Scientist: The target is a transposase from Morganellaceae: MVITEAANSEIIIASFITERRKHHRCVDAALLATPVRASSVGVLFRKTTITGKANHMMRAYKIICKEADRDR

The starting binder is a nanobody: QVQLQESGGGLVQAGGSLRLSCAASGSTSGDSIMGWYRQAPGKEREFVAAIHRGPILNYRDSVKGRFTISRDNAKNTVYLQMNSLKPEDTAVYYCAAYENLETDDFDYWGQGTQVTVSS

Predicted complex (target, then binder):
Amino acid sequence: MVITEAANSEIIIASFITERRKHHRCVDAALLATPVRASSVGVLFRKTTITGKANHMMRAYKIICKEADRDR
Amino acid sequence: QVQLQESGGGLVQAGGSLRLSCAASGSTSGDSIMGWYRQAPGKEREFVAAIHRGPILNYRDSVKGRFTISRDNAKNTVYLQMNSLKPEDTAVYYCAAYENLETDDFDYWGQGTQVTVSS
Repeated sequence: MVITEAANSEIIIASFITERRKHHRCVDAALLATPVRASSVGVLFRKTTITGKANHMMRAYKIICKEADRDR
Repeated sequence: QVQLQESGGGLVQAGGSLRLSCAASGSTSGDSIMGWYRQAPGKEREFVAAIHRGPILNYRDSVKGRFTISRDNAKNTVYLQMNSLKPEDTAVYYCAAYENLETDDFDYWGQGTQVTVSS
């Protein structure tokens, strides 16, 4: 077993207003499941930045991507 | 099955720039995340950046602001633009693709491309 020093990462979700519901659903899924933080800017083009410790962030990223692909 | 072909590595002076490319072929509708990892001699392979097809980006903090990951859907190719390169960025850079989001690891890896940053 190798324990890697936690390095922070940053997830960026950007979408046009037509995908607002999906955008929010992805962010909420990450916030509910992992101890990460989110900050959003923009109205027509929304950019949400999610930050946290690396191990939480990799889990959050997988959750976000799975949620984004849910309707496939 | 997905096959990954990396290109764009080389030798560059500190402060310089390189753009890595990863062309994916044989892809299926299940291929949803592509990214870059790197491994320097004597160190463990480390995450650099990832992109999801519905542009969701993930960057290691140490490369944020210097590296940009992007995708050209027409070419099914992912790019890593590396600016303001430092000697500590020297590594073999591997392209990876994640087909099954239920697993913990990427399913496909390229052969790697060497990036060397001289001072």

Numbering runs sequentially along each chain, without an antibody scheme. How does the binder sit?

Colleague: Every structure and effect on binding here comes from computation, not experiment. Binder Leu57 and Tyr59 pair backbone to backbone with a target strand at Ile12 and Glu10. Binder Ile33, Ala50, His52 and Ile56 lie against a target helix around Tyr61 and Cys65, while CDR3 meets target Lys62 and Lys66. This design is our first template, the running best on which each trial is built.

Scientist: Binder Asn58 hydrogen-bonds to target Ser9 and touches Ile11 and Tyr61. What does the swap Asn58Gly do?

Colleague: The variant is predicted to bind far worse, and no reliable pose emerges. Glycine probably empties a space where the side chain linked the target's strand and helix.

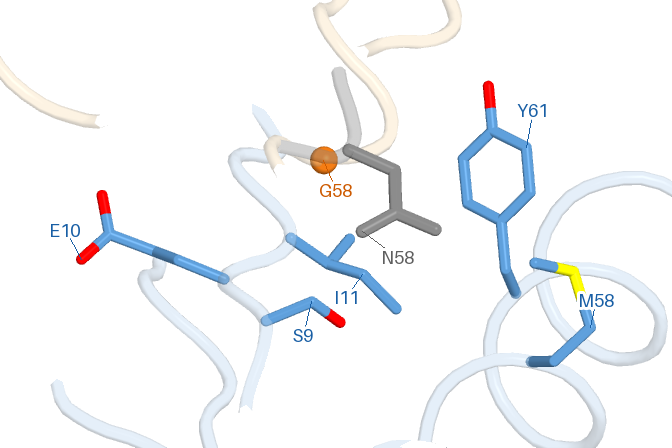
Asn58Gly laid onto the template's pose near target Ser9, Ile11 and Tyr61, with the old side chain gray, the new residue orange and target residues blue. Each close-up shows one of several predicted models, with close polar atoms joined by dashes; only those that persist from model to model count as bonds in the text.

Scientist: What about Tyr98Asp? The tyrosine rests against target Lys62.

Colleague: This one is predicted to bind better and becomes the template. Asp98 forms a salt bridge with that lysine, displacing the one from binder Asp104. Binder Asp105 gains a backbone hydrogen bond to the lysine, and Phe106 reaches target Met58. A well-placed negative charge seems to settle the loop.

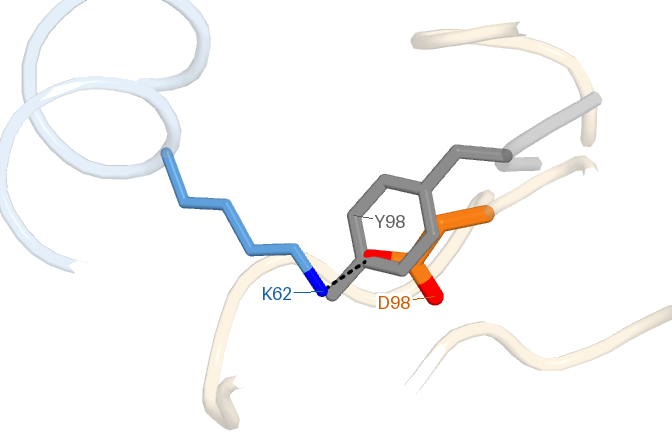
Tyr98Asp beside target Lys62.

Scientist: Asn58Tyr+Thr103Ser changes the asparagine by target Ser9 and a threonine whose backbone bonds to target Lys62. How does it fare?

Colleague: Predicted binding is about the same, so the template stays. Tyr58 keeps the asparagine's partners and adds target Met57 and Met58, while Ser103 retains the backbone bond. The extra contacts bring no evident net gain.

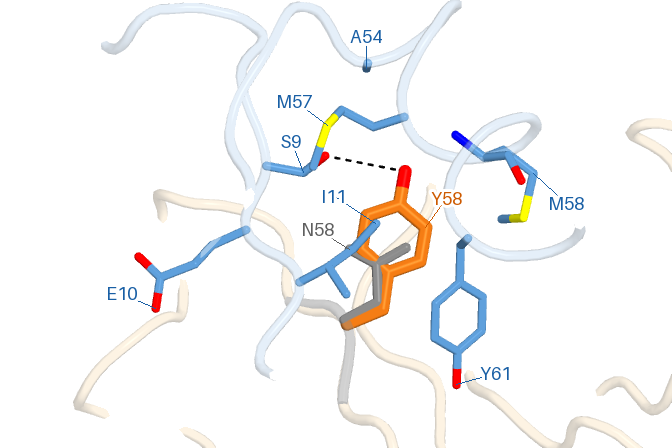
Asn58Tyr among target Ser9, Ile11, Met57, Met58 and Tyr61.

Scientist: And Tyr59Lys? That tyrosine pairs with the backbone of target Glu10 and leans on Ile12.

Colleague: It is predicted to bind far worse, with no trustworthy placement. Although lysine could complement the glutamate's charge, the ring's cover over target Ile12 may matter more.

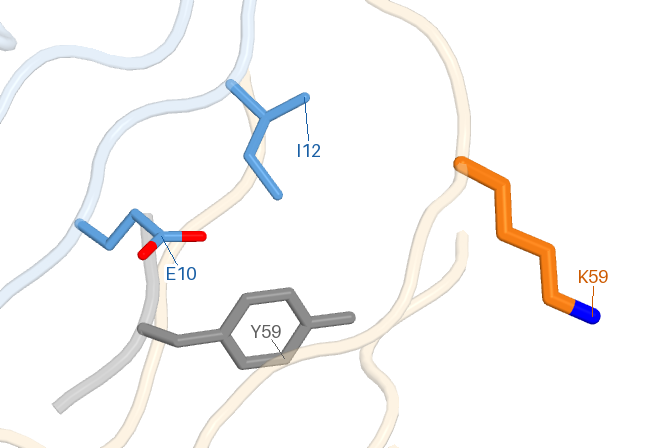
Tyr59Lys laid onto the template's pose by target Glu10 and Ile12.

Scientist: Binder Asp98 has its salt bridge to target Lys62. What happens with Asp98Trp?

Colleague: The design is predicted to bind worse. Tryptophan lies against target Met58 and Lys62, and binder Asp104 resumes its bridge, but the Asp105 and Phe106 contacts disappear. A new bridge from binder Asp31 to target Arg72 does not compensate. Position 98 appears to suit a small acid better than an aromatic ring.

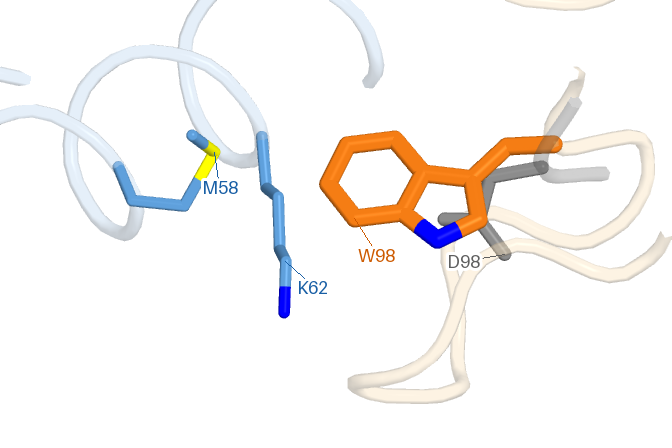
Asp98Trp with target Met58 and Lys62.

Scientist: Take Ser32Ala+Thr103Ser. The serine hydrogen-bonds to target Asp69, and the threonine's backbone to target Lys62.

Colleague: The pair is predicted to bind better, and both swaps enter the template. Ala32 has no lasting target contact, Ser103 keeps the backbone bond, and binder Glu102 now nestles against target Lys66. The contacts do not clearly explain the gain, and neither swap can be credited alone.

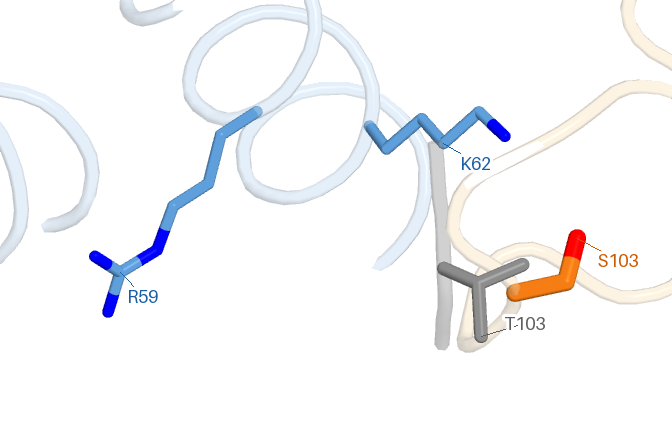
Thr103Ser near target Arg59 and Lys62.

Scientist: How about Tyr59Asn+Glu102Trp? The tyrosine meets target Glu10 and Ile12, and the glutamate salt-bridges target Lys66.

Colleague: Predicted binding is far worse, and the pose is uncertain. Either swap could be responsible, though losing the ring at 59 would fit the Tyr59Lys result.

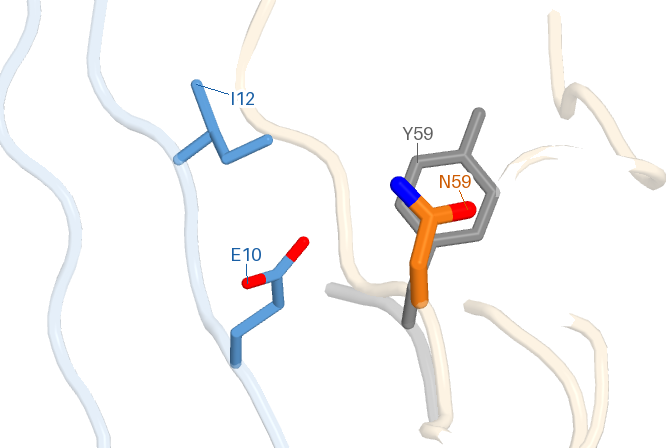
Tyr59Asn beside target Glu10 and Ile12.

Scientist: Binder His52 touches target Tyr61, Cys65 and Asp69, while binder Ile56 touches target Tyr61, Ile64 and Cys65. What of His52Val+Ile56Tyr?

Colleague: That variant is predicted to bind far worse and cannot be placed with confidence. Valine cannot supply histidine's side-chain hydrogen bond, and tyrosine may crowd the helix, but their effects are not separable.

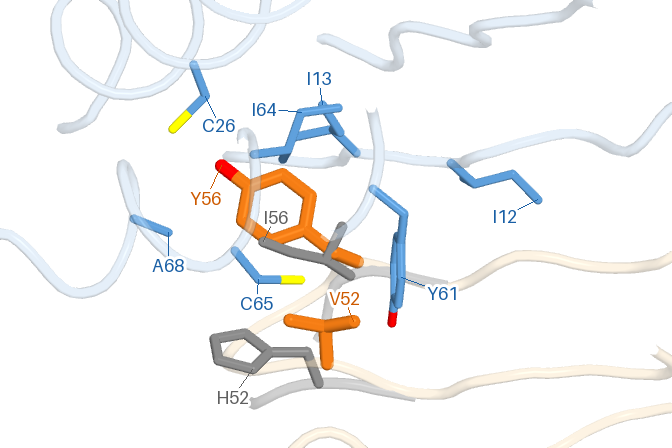
His52Val+Ile56Tyr laid onto the template's pose near target Tyr61, Ile64 and Cys65.

Scientist: Consider Leu57Glu+Glu102Tyr. The leucine pairs with the backbone of target Ile12, and the glutamate bridges to target Lys66.

Colleague: It is predicted to bind far worse. Glu57 preserves the pairing, and Tyr102 touches the lysine without a salt bridge. The cost may come from that lost charge pair, from putting an acid beside a hydrophobic strand residue, or both.

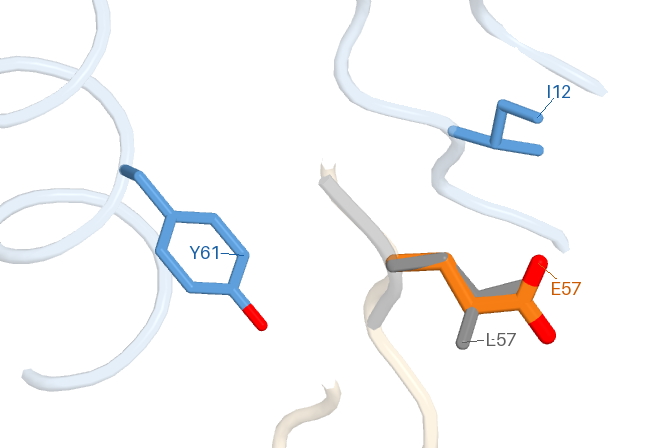
Leu57Glu with target Ile12 and Tyr61.

Scientist: What does His52Tyr+Asn58Phe do? The old side chains hydrogen-bond to target Asp69 and Ser9, respectively.

Colleague: This combination is predicted to bind worse. Tyr52 still bonds to the aspartate. Phe58 spreads onto target Met57 and Met58 but loses the Ser9 bond, and binder Glu102 sits less closely against target Lys66. Added hydrophobic contact may not repay the missing hydrogen bond.

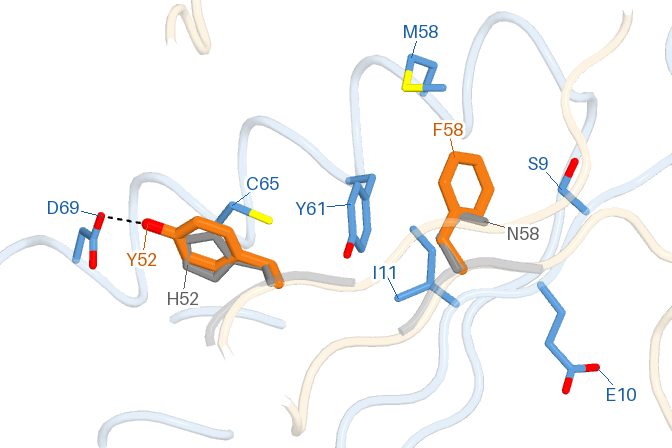
His52Tyr+Asn58Phe among target Ser9, Ile11, Tyr61, Cys65 and Asp69.

Scientist: And Ala50Leu+Glu102Phe? The alanine sits against target Tyr61, and the glutamate pairs with target Lys66.

Colleague: Binding is predicted to be far worse, with no dependable pose. Leucine may not fit against the tyrosine, and phenylalanine cannot make the salt bridge.

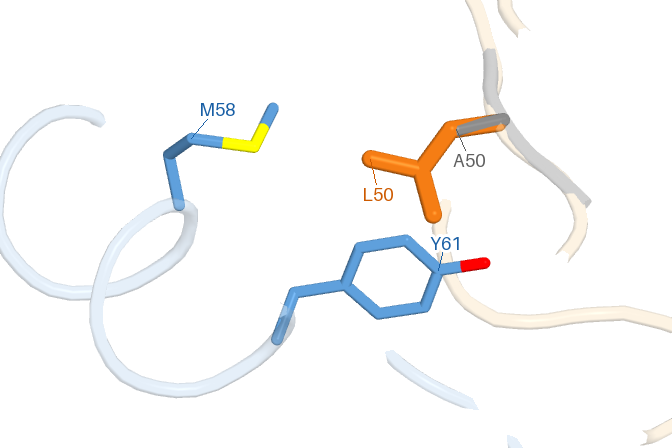
Ala50Leu laid onto the template's pose by target Met58 and Tyr61.

Scientist: Binder Leu101 lies on target Cys65 and Lys66. How does Leu101Trp compare?

Colleague: It is predicted to bind far worse. Tryptophan keeps both partners and adds target Lys62, but packing is lost between binder Ile56 and target Cys65, and between binder Glu102 and target Lys66. The bulky ring may push its neighbours out of position.

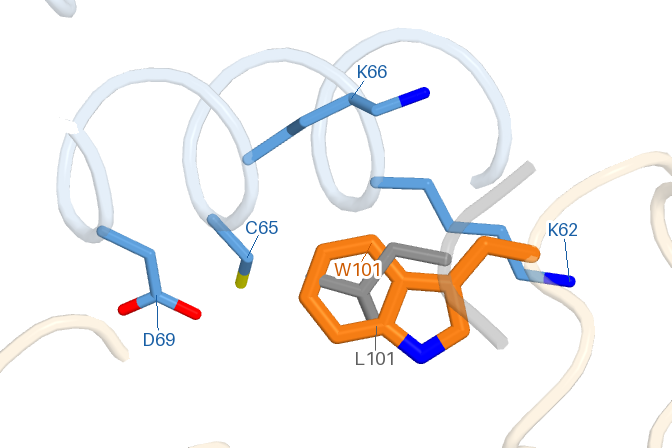
Leu101Trp against target Lys62, Cys65, Lys66 and Asp69.

Scientist: Asp98Glu lengthens the acid that bridges to target Lys62. What follows?

Colleague: The variant is predicted to bind worse. The bridge survives, yet binder Ile56 and Glu102 lose the same packing as with Leu101Trp. Reach seems to matter as well as charge, with the extra methylene perhaps shifting the fit.

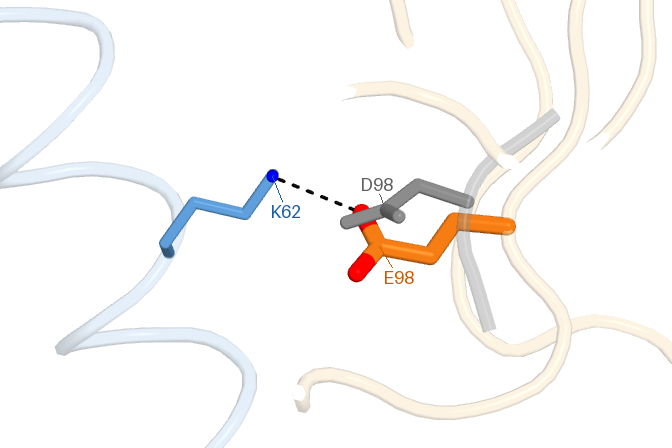
Asp98Glu beside target Lys62.

Scientist: What about Asp31Ile+Ser103Asn? The aspartate is near the like charge of target Asp69, and the serine's backbone bonds to target Lys62.

Colleague: Predicted binding is essentially unchanged, and the template stays. Ile31 makes no stable contact and Asn103 keeps the backbone bond. Binder Leu101 and Asp104 gain contact with target Lys62 and Met58, respectively. Position 103 may accept this swap because it works through its backbone.

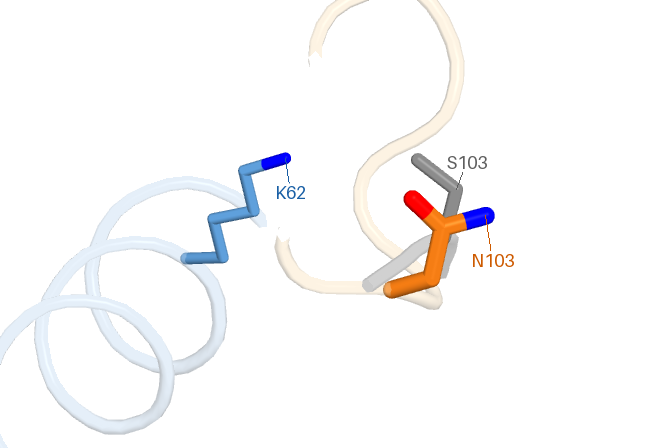
Ser103Asn near target Lys62.

Scientist: Leu57Ala+Leu101Gly changes one leucine paired with target Ile12 and another touching target Cys65 and Lys66. The result?

Colleague: The design is predicted to bind far worse, and its placement is unresolved. Trimming both removes hydrophobic surface and may loosen both the strand pairing and CDR3.

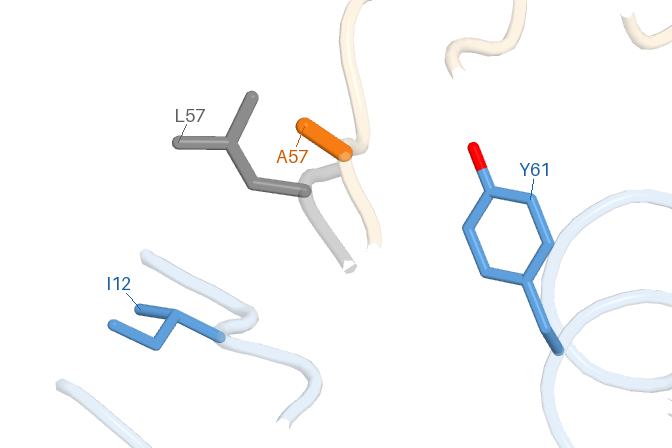
Leu57Ala with target Ile12 and Tyr61.

Scientist: Binder Gly54 only grazes target Ala14, while binder Glu102 bridges to target Lys66. What does Gly54His+Glu102Gly give?

Colleague: It is predicted to bind worse. His54 reaches target Ala68, but Gly102 has no persistent contact. The lost salt bridge plausibly outweighs the addition, though either swap could also alter loop shape.

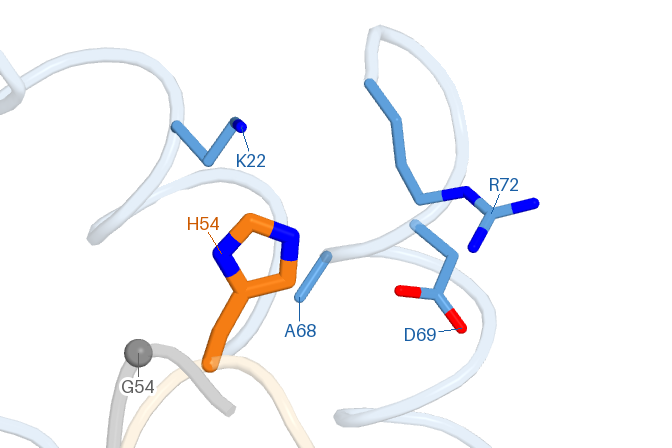
Gly54His near target Lys22, Ala68, Asp69 and Arg72.

Scientist: And Ala32Ser+Pro55Gly? The alanine has no lasting contact, and the proline just brushes target Ile12.

Colleague: This pair is predicted to bind far better and becomes the template. Ser32 regains its hydrogen bond to target Asp69, while Gly55 stays peripheral. Binder Ala50 adds a backbone bond to target Tyr61, and binder His52 and Leu101 settle against target Asp69 and Lys62, although binder Ile56 and Glu102 lose some packing. Glycine may let CDR2 relax onto the helix, but neither swap is isolated.

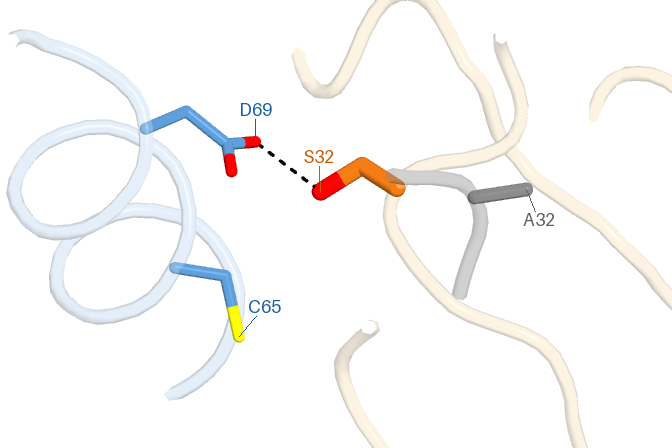
Ala32Ser beside target Cys65 and Asp69.

Scientist: How does Asn58Tyr+Asn100Thr fare? Binder Asn58 still bonds to target Ser9, and binder Asn100 has no regular partner.

Colleague: It is predicted to bind worse. Tyr58 reaches target Met57 and Met58, this time without the Ser9 bond, and Thr100 stays unengaged. Binder Ala50 loses its backbone bond, and binder Asp61 its contact with target Ser9. Aromatics at 58 accompany a decline when the serine hydrogen bond goes and a tie when it stays, suggesting that it matters, though each comes with another swap.

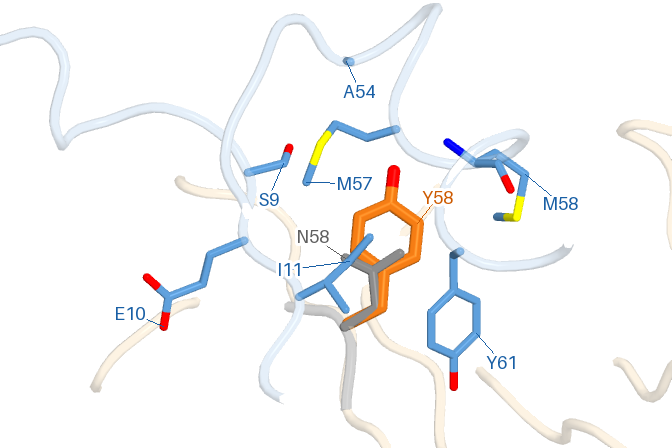
Asn58Tyr among target Ser9, Ile11, Met57, Met58 and Tyr61.

Scientist: What of Asp31Ile+Asn100Thr, where neither old residue consistently touches the target?

Colleague: It is predicted to bind about as well, so the template stands. Neither new residue engages the target, and binder Ile33 loses contact with target Lys62 at little apparent cost.

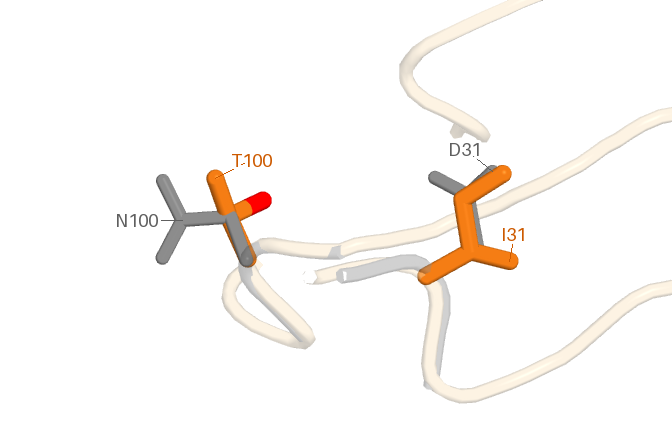
Asp31Ile+Asn100Thr, with no target residue close enough to be drawn.

Scientist: Which design comes out best overall?

Colleague: The one carrying Pro55Gly+Tyr98Asp+Thr103Ser, with position 32 back at serine. It has a confidently modelled interface and is predicted to bind far better than the start: QVQLQESGGGLVQAGGSLRLSCAASGSTSGDSIMGWYRQAPGKEREFVAAIHRGGILNYRDSVKGRFTISRDNAKNTVYLQMNSLKPEDTAVYYCAADENLESDDFDYWGQGTQVTVSS

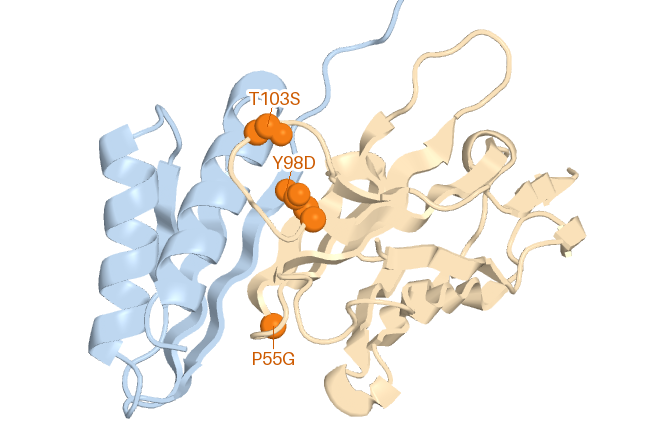
The whole final complex, with the target pale blue, the binder pale orange and Pro55Gly+Tyr98Asp+Thr103Ser as orange spheres.

Scientist: So what does this target want from a binder?

Colleague: Along the target's strand, the predictions favor backbone pairing supported by the binder's hydrophobic Leu57 and aromatic Tyr59, with Asn58 hydrogen-bonding to target Ser9. Against the helix, they favor retaining the binder's small Ala50, aliphatic Ile56 and Leu101, and polar His52. Ser32, which joins His52 in bonding to target Asp69, does well together with flexible Gly55. Target Lys62 and Lys66 are best met by acids, a short Asp98 and Glu102.

The evidence is clearest at binder positions 58, 59, 98 and 101, since the rest comes from combined swaps. Positions 31, 100 and 103 seem tolerant. The predictions argue against stripping the side chain from 58, losing the ring at 59, lengthening the acid at 98 or putting tryptophan at 98 or 101, and probably against enlarging 50 or removing the charge at 102.